Replacements in an antibody Fv against a DUF4286 domain-containing protein

The starting design is an antibody Fv that sits across a mostly helical patch of a DUF4286 domain-containing protein from Bacteroidota.

Target: MILYNVTVSLDENIEADWLQWMKEDHIPKVMDTGMFVDRKIFKLLSHEQEGAITYAIQYFADSINHIHEYQEKYAEALQAQHTEKFKDKFVAFRTMLEHVD

Starting design: VH: QVQLVQSGAEVKKPGASVKVSCKGSGYSLRKVPIHWVRQAPGQRLEWIGEILAGVGLEKYNQKFKGRVTLTVDISASTAYMELSSLRSEDTAVYYCARIDPSTGIIALLIWGQGTLVTVSS VL: DVVMTQSPLSLPVTPGEPASISCRSSQSVLSSYGYTYLNWYLQKPGQSPQLLIYGVSDRASGVPDRFSGSGSGTDFTLKISRVEAEDVGVYYCMQDLKVPYTFGQGTKVEIK

In silico complex, binder last:
Amino acid sequence: MILYNVTVSLDENIEADWLQWMKEDHIPKVMDTGMFVDRKIFKLLSHEQEGAITYAIQYFADSINHIHEYQEKYAEALQAQHTEKFKDKFVAFRTMLEHVD
Amino acid sequence: QVQLVQSGAEVKKPGASVKVSCKGSGYSLRKVPIHWVRQAPGQRLEWIGEILAGVGLEKYNQKFKGRVTLTVDISASTAYMELSSLRSEDTAVYYCARIDPSTGIIALLIWGQGTLVTVSS
Amino acid sequence: DVVMTQSPLSLPVTPGEPASISCRSSQSVLSSYGYTYLNWYLQKPGQSPQLLIYGVSDRASGVPDRFSGSGSGTDFTLKISRVEAEDVGVYYCMQDLKVPYTFGQGTKVEIK
């Protein structure tokens, strides 16, 4: 099991609109690529920066090849949709984690 | 068991259009890209395009320059390929195909039985 | 487009003998993430293509271990260690990294 973790730091004034769009549109589209088997979304509660709110969107894949296929074939288009809607109002970074227990 | 079942053979005249259907069973077409590939008699396989209906993402082989439209009817679990302005060189067997994400294989694994489209004057 | 070139185009074989098919791509098919998008298909007479090998060397489920793939860069090989009568058909290499995805010309394997 591989975790594709997307950390997004938002301007606080867009949180409600962003969370609704993520739950109702964007996360479902990422799942609809067929590359992930599950997803979870978490709000960061510690070490917050003033004026910023941070979320972790966790996508779970059965293999690293599924994540690489997503990154190679679909990620650019989906990331562009996110950027087009919330331009200059967020930063994001991505990590991959392997389940070890 | 996942299967792709295609519509029957068609005979068309040059300049007409054809719409080939590809019905999925045992799964939802929403969550998996559907690809279309053709094979003219005695020729190599040729990739036409792919559609991912849930995302609204479509990719096309530029060779077909706006003559091809890919669609999915999610409620009917059916994908369609429409090819317009048909020419005699479009005579081919047309396949739909997909990956099986449950296997870890990211190459086209599940293929429809093929649909022969014949374009003759 | 990435051009896939197979050799030979016709391969008559004696049952029980090895067979080898070469495929060359005109461009690299290695992704920035280290996966090589090179697949092999068998099309038996009157049938749809069937996946044999993906990612250069990984066998699809149910494919016998007499089939093996190898290669790197732009040069790839499919080997059949002992050809059986059921192995007749046309073999295609295929790249699915760069749009349009492309197939080789095919190698017709037949019993002599």

HC and LC mark the binder's heavy and light chains, each numbered sequentially. HC CDR1 meets target Asp32, HC CDR2 gathers around target Thr33 and Tyr74, and HC CDR3 and the LC loops cover target Asn65 to Lys73. The structures and binding effects here, however plausible, are computed rather than measured. Each variant is compared with the reference, meaning the best design so far.

If LC S31K and Y33T are introduced, binding is predicted to weaken sharply. In the reference, LC Ser31 grazes target Glu72, and LC Tyr33 rests against target His68 and Gln71. The variant cannot be placed reliably, so crowding by lysine and loss of the ring are only possible explanations.

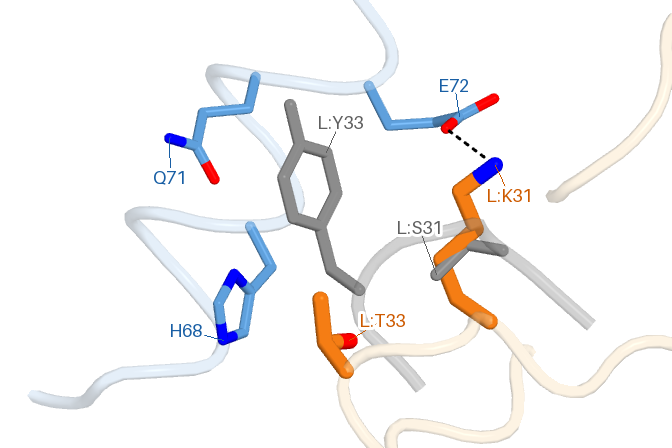
LC S31K and Y33T near target His68, Gln71 and Glu72, with old side chains gray, new ones orange and target residues blue. Only one of the repeated predictions is pictured each time, with dashes for its possible hydrogen bonds; only those that persist from model to model count as bonds in the text.

In the modelling, HC E50L with LC S31F appears to compromise binding severely. Leucine cannot make the hydrogen bond from HC Glu50 to target Tyr74, and phenylalanine adds bulk beside target Glu72. No dependable pose emerges to show which matters.

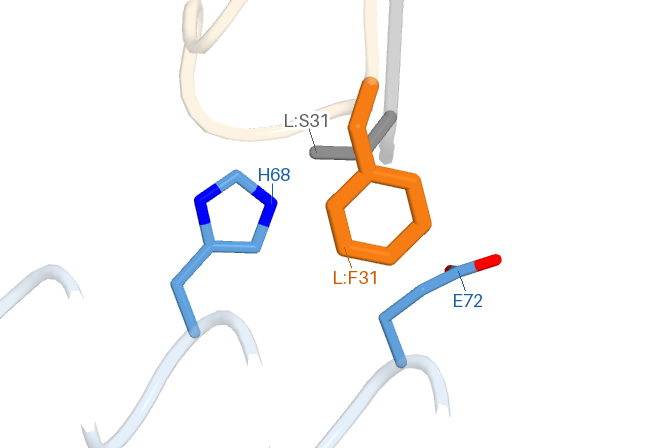
LC S31F with target His68 and Glu72.

For the HC R30T and K31R variant, predicted binding is preserved. HC Thr30 gives up the salt bridge to target Asp32, but HC Arg31 forms one, while losing the lysine's backbone hydrogen bond to target Gly34. Apparently either position can supply the positive charge. The reference stays.

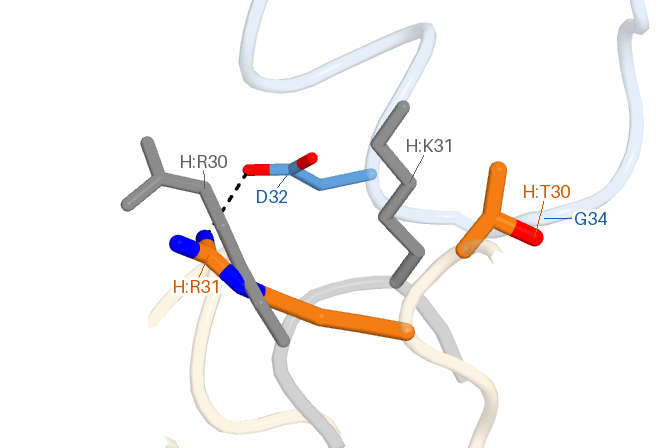
HC R30T and K31R with target Asp32 and Gly34.

With LC Y33N, the binder is expected to bind about as tightly. Asparagine keeps the contact with target His68 but not Gln71, and LC Ser31 gains a hydrogen bond to target Glu72, which may compensate. The replacement is not kept.

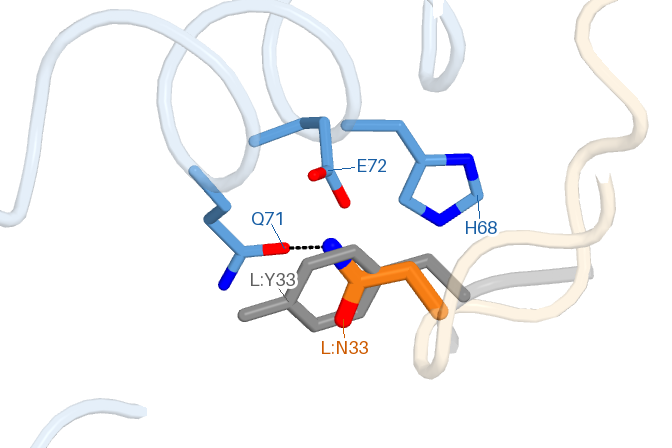
LC Y33N with target His68, Gln71 and Glu72.

The binder with HC L52Y and G54D is predicted to fall far short of the reference. HC Leu52 nestles among target Asp32, Thr33 and Tyr74, while HC Gly54 skims target Lys29 and Asp32. Tyrosine may be too large, or the new aspartate may repel target Asp32, but there is no trustworthy pose to check.

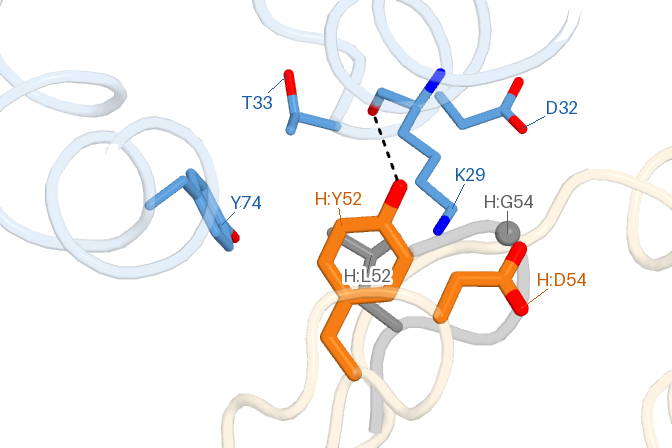
HC L52Y and G54D with target Lys29, Asp32, Thr33 and Tyr74.

If HC V32I and LC D96N go in, computed binding stays about the same. HC residue 32 hardly reaches target Asp32 either way. LC residue 96 keeps its backbone hydrogen bond to target Lys73, an interaction that needs no charged side chain. LC Tyr101 adds a hydrogen bond to that lysine, yet the reference stands.

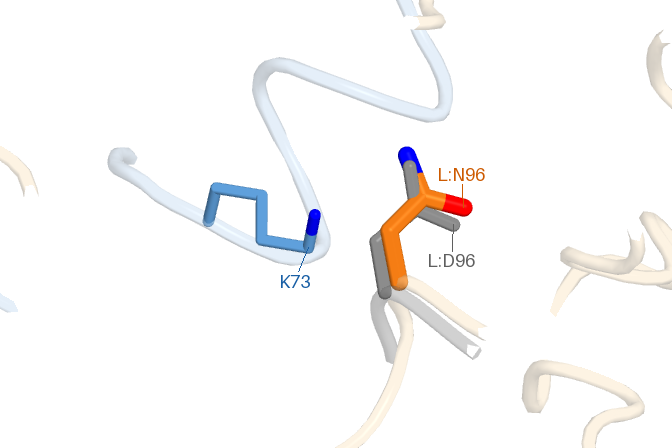
LC D96N with target Lys73.

By the calculation, LC Y33H appears neutral and is left out. Histidine lies against target His68 and Gln71 as tyrosine does, so a smaller ring seems to do the same job.

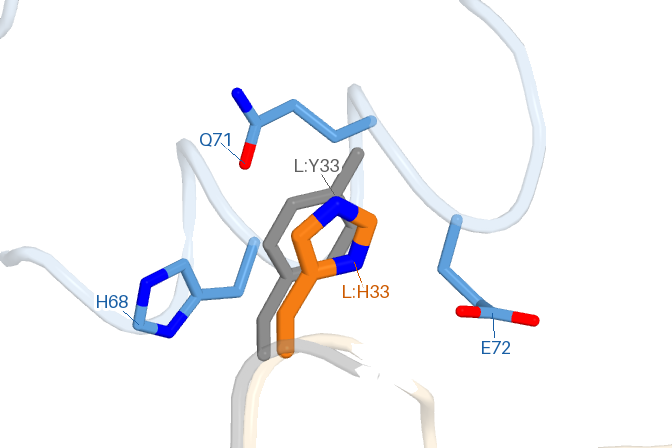
LC Y33H with target His68, Gln71 and Glu72.

In the LC S31A variant, modelled binding is preserved. Alanine, like serine, only brushes target Glu72, suggesting that the hydroxyl adds little in this background. The starting design remains the reference.

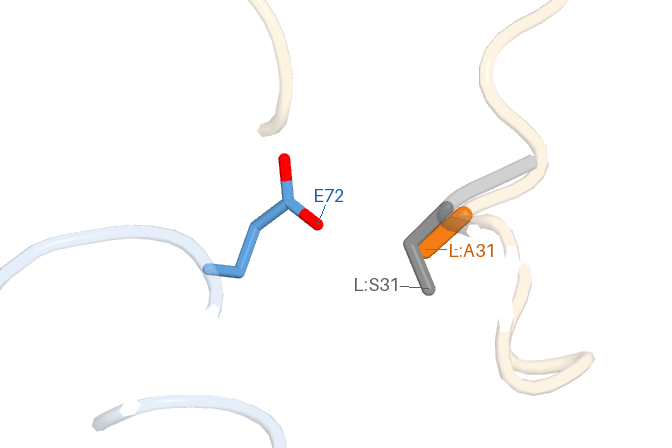
LC S31A with target Glu72.

With HC R30Y and LC S31K, the binder is expected to bind far less tightly, and its placement is uncertain. Tyrosine cannot replace the salt bridge from HC Arg30 to target Asp32. Lysine might seem a good partner for target Glu72, but every variant with a large residue at LC 31 fares badly. That suggests limited room, although each also carries another replacement.

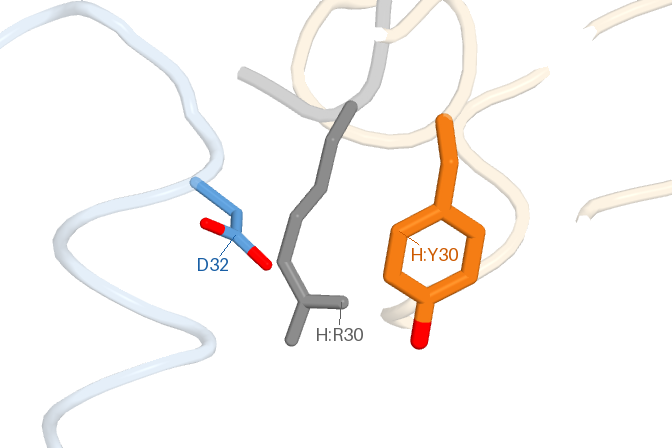
HC R30Y with target Asp32.

The binder with HC E50R and G104D is predicted to outbind the reference, and both replacements carry forward. HC Arg50 leans on target Tyr74 where glutamate made a hydrogen bond. HC Gly104 scarcely meets target His66, whereas Asp104 makes a backbone hydrogen bond to target Asn65. HC Leu57 also takes over the contact with target Leu78 from HC Val55, while HC Lys31 loses its packing on target Asp32 and HC Lys59 its bond to target Lys73. Better anchoring of HC CDR3 could explain the gain, but neither replacement is tested alone.

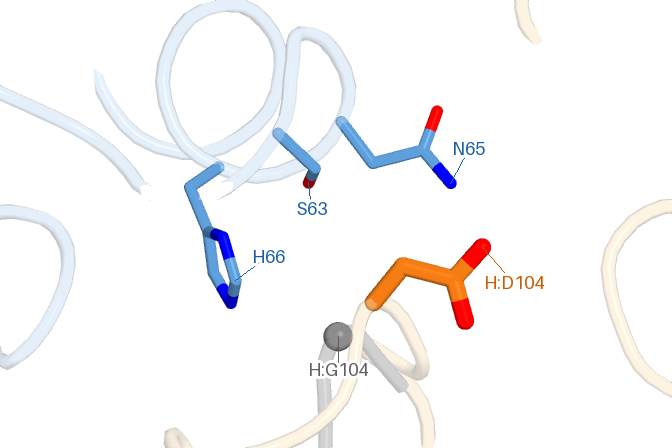
HC G104D with target Ser63, Asn65 and His66.

If HC D104H is introduced into this reference, predicted binding weakens greatly. Histidine touches target Asp62 but gives up the hydrogen bond to Asn65, and the backbone bond between HC Lys31 and target Gly34 also disappears. The bulkier ring may shift the loop out of position. Aspartate stays.

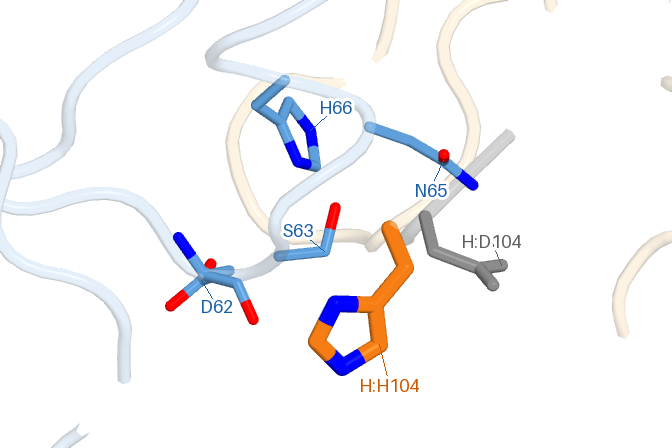
HC D104H with target Asp62, Ser63, Asn65 and His66.

In the modelling, HC L52H appears to boost binding, and it joins the reference. Histidine keeps leucine's contacts with target Thr33 and Tyr74 and adds a hydrogen bond to the backbone of target Asp32. A compact polar ring probably suits this spot because it can both pack and bond. Other contacts rearrange too: LC Tyr33 gains a backbone hydrogen bond to target His68, HC Val55 moves from target Lys29 to Thr33, and HC Arg50 leaves target Tyr74.

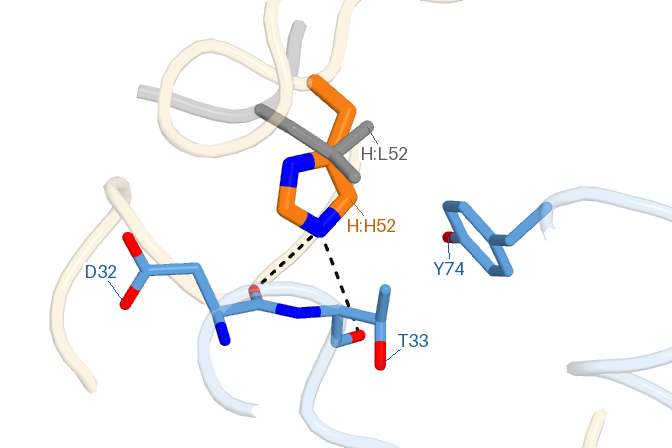
HC L52H with target Asp32, Thr33 and Tyr74.

For the HC P33A and P101V variant, predicted binding is enhanced, and both are kept. HC Val101 retains the backbone hydrogen bond to target His66 and adds packing against target Gly34. HC residue 33 only grazes target Tyr74 before and after, and LC Tyr33 loses a contact with target Glu72. The new packing is a plausible cause, but removing either proline could also let its loop settle differently.

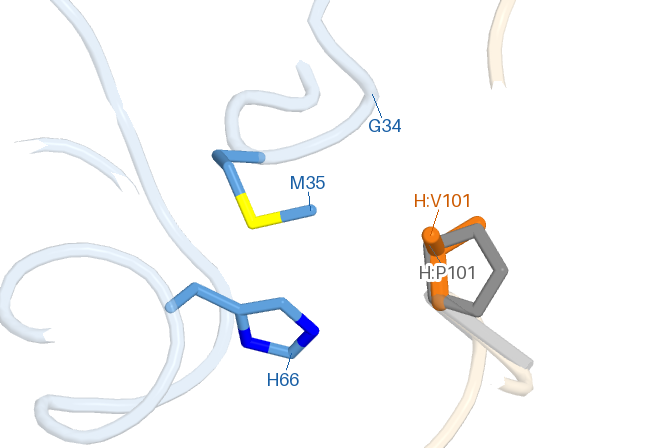
HC P101V with target Gly34, Met35 and His66.

With HC R30K and LC Y37W, the binder is expected to bind about as tightly. Lysine maintains the salt bridge to target Asp32. Tryptophan trades tyrosine's hydrogen bond to target Glu69 for broader packing across His68, Glu69 and Glu72. The HC gains contacts elsewhere while LC Ser31, Tyr33 and Tyr35 lose some, so the effects may cancel. Neither replacement is kept.

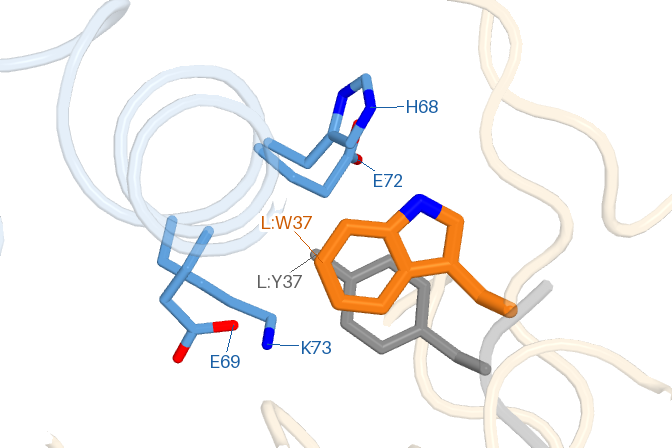
LC Y37W with target His68, Glu69, Glu72 and Lys73.

The binder with HC V101W is predicted to underperform the reference by a wide margin. The backbone hydrogen bond to target His66 survives, but the packing against target Gly34 is gone. The indole is probably too big to sit where valine does.

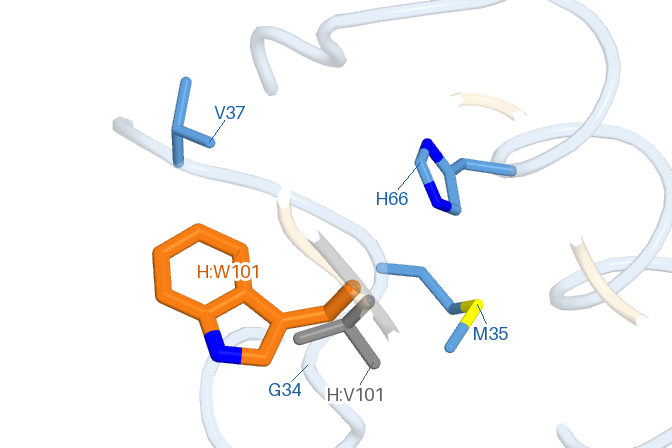
HC V101W with target Gly34, Met35, Val37 and His66.

If HC D104N and LC Y33A are introduced, binding is predicted to weaken drastically. In the reference, HC Asp104 bonds to target Asn65, while LC Tyr33 bonds to target His68 and rests on Gln71. Both bonds use the backbone, but losing the charge or the ring might unsettle the loops that present them. With no credible pose for the variant, the cause stays open.

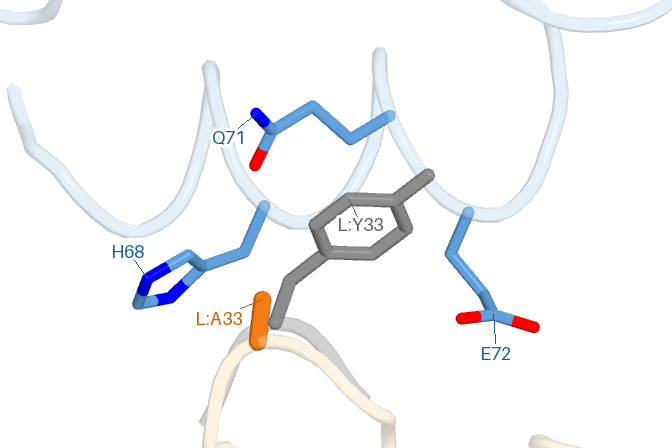
LC Y33A laid onto the reference pose, with target His68, Gln71 and Glu72.

The best design overall carries HC P33A, E50R, L52H, P101V and G104D with an unchanged LC, and it is predicted to bind far better than the start.

Final design: VH: QVQLVQSGAEVKKPGASVKVSCKGSGYSLRKVAIHWVRQAPGQRLEWIGRIHAGVGLEKYNQKFKGRVTLTVDISASTAYMELSSLRSEDTAVYYCARIDVSTDIIALLIWGQGTLVTVSS VL: DVVMTQSPLSLPVTPGEPASISCRSSQSVLSSYGYTYLNWYLQKPGQSPQLLIYGVSDRASGVPDRFSGSGSGTDFTLKISRVEAEDVGVYYCMQDLKVPYTFGQGTKVEIK

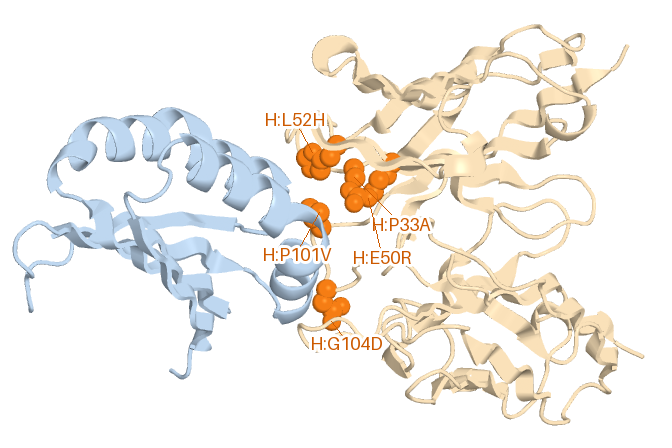
The final complex, with the target pale blue, the binder pale orange and side chains that differ from the start as orange spheres.

Around target Asp32, Thr33 and Tyr74, the predictions favor a positive side chain at HC 30 or 31 and a histidine at HC 52 that both packs and hydrogen bonds. Aliphatic HC Val55 and Leu57 extend that surface to target Ala77 and Leu78. HC CDR3 holds target Asn65 and His66 through backbone bonds from positions 101, 103 and 104, with HC Ile106 packed alongside, and it does best with a compact valine at 101 and aspartate at 104. HC Ala33 and Arg50 accompany those residues, though their own contributions are unresolved.

Along target His68 to Lys73, the predictions favor a small residue at LC 31, tyrosine, histidine or asparagine at LC 33, an aromatic ring at LC 37, and a backbone bond from LC 96. They argue most directly against tryptophan at HC 101 and histidine at HC 104. On the weaker evidence of paired replacements, they also discourage large side chains at LC 31, alanine or threonine at LC 33, asparagine at HC 104, and HC Tyr52 together with Asp54.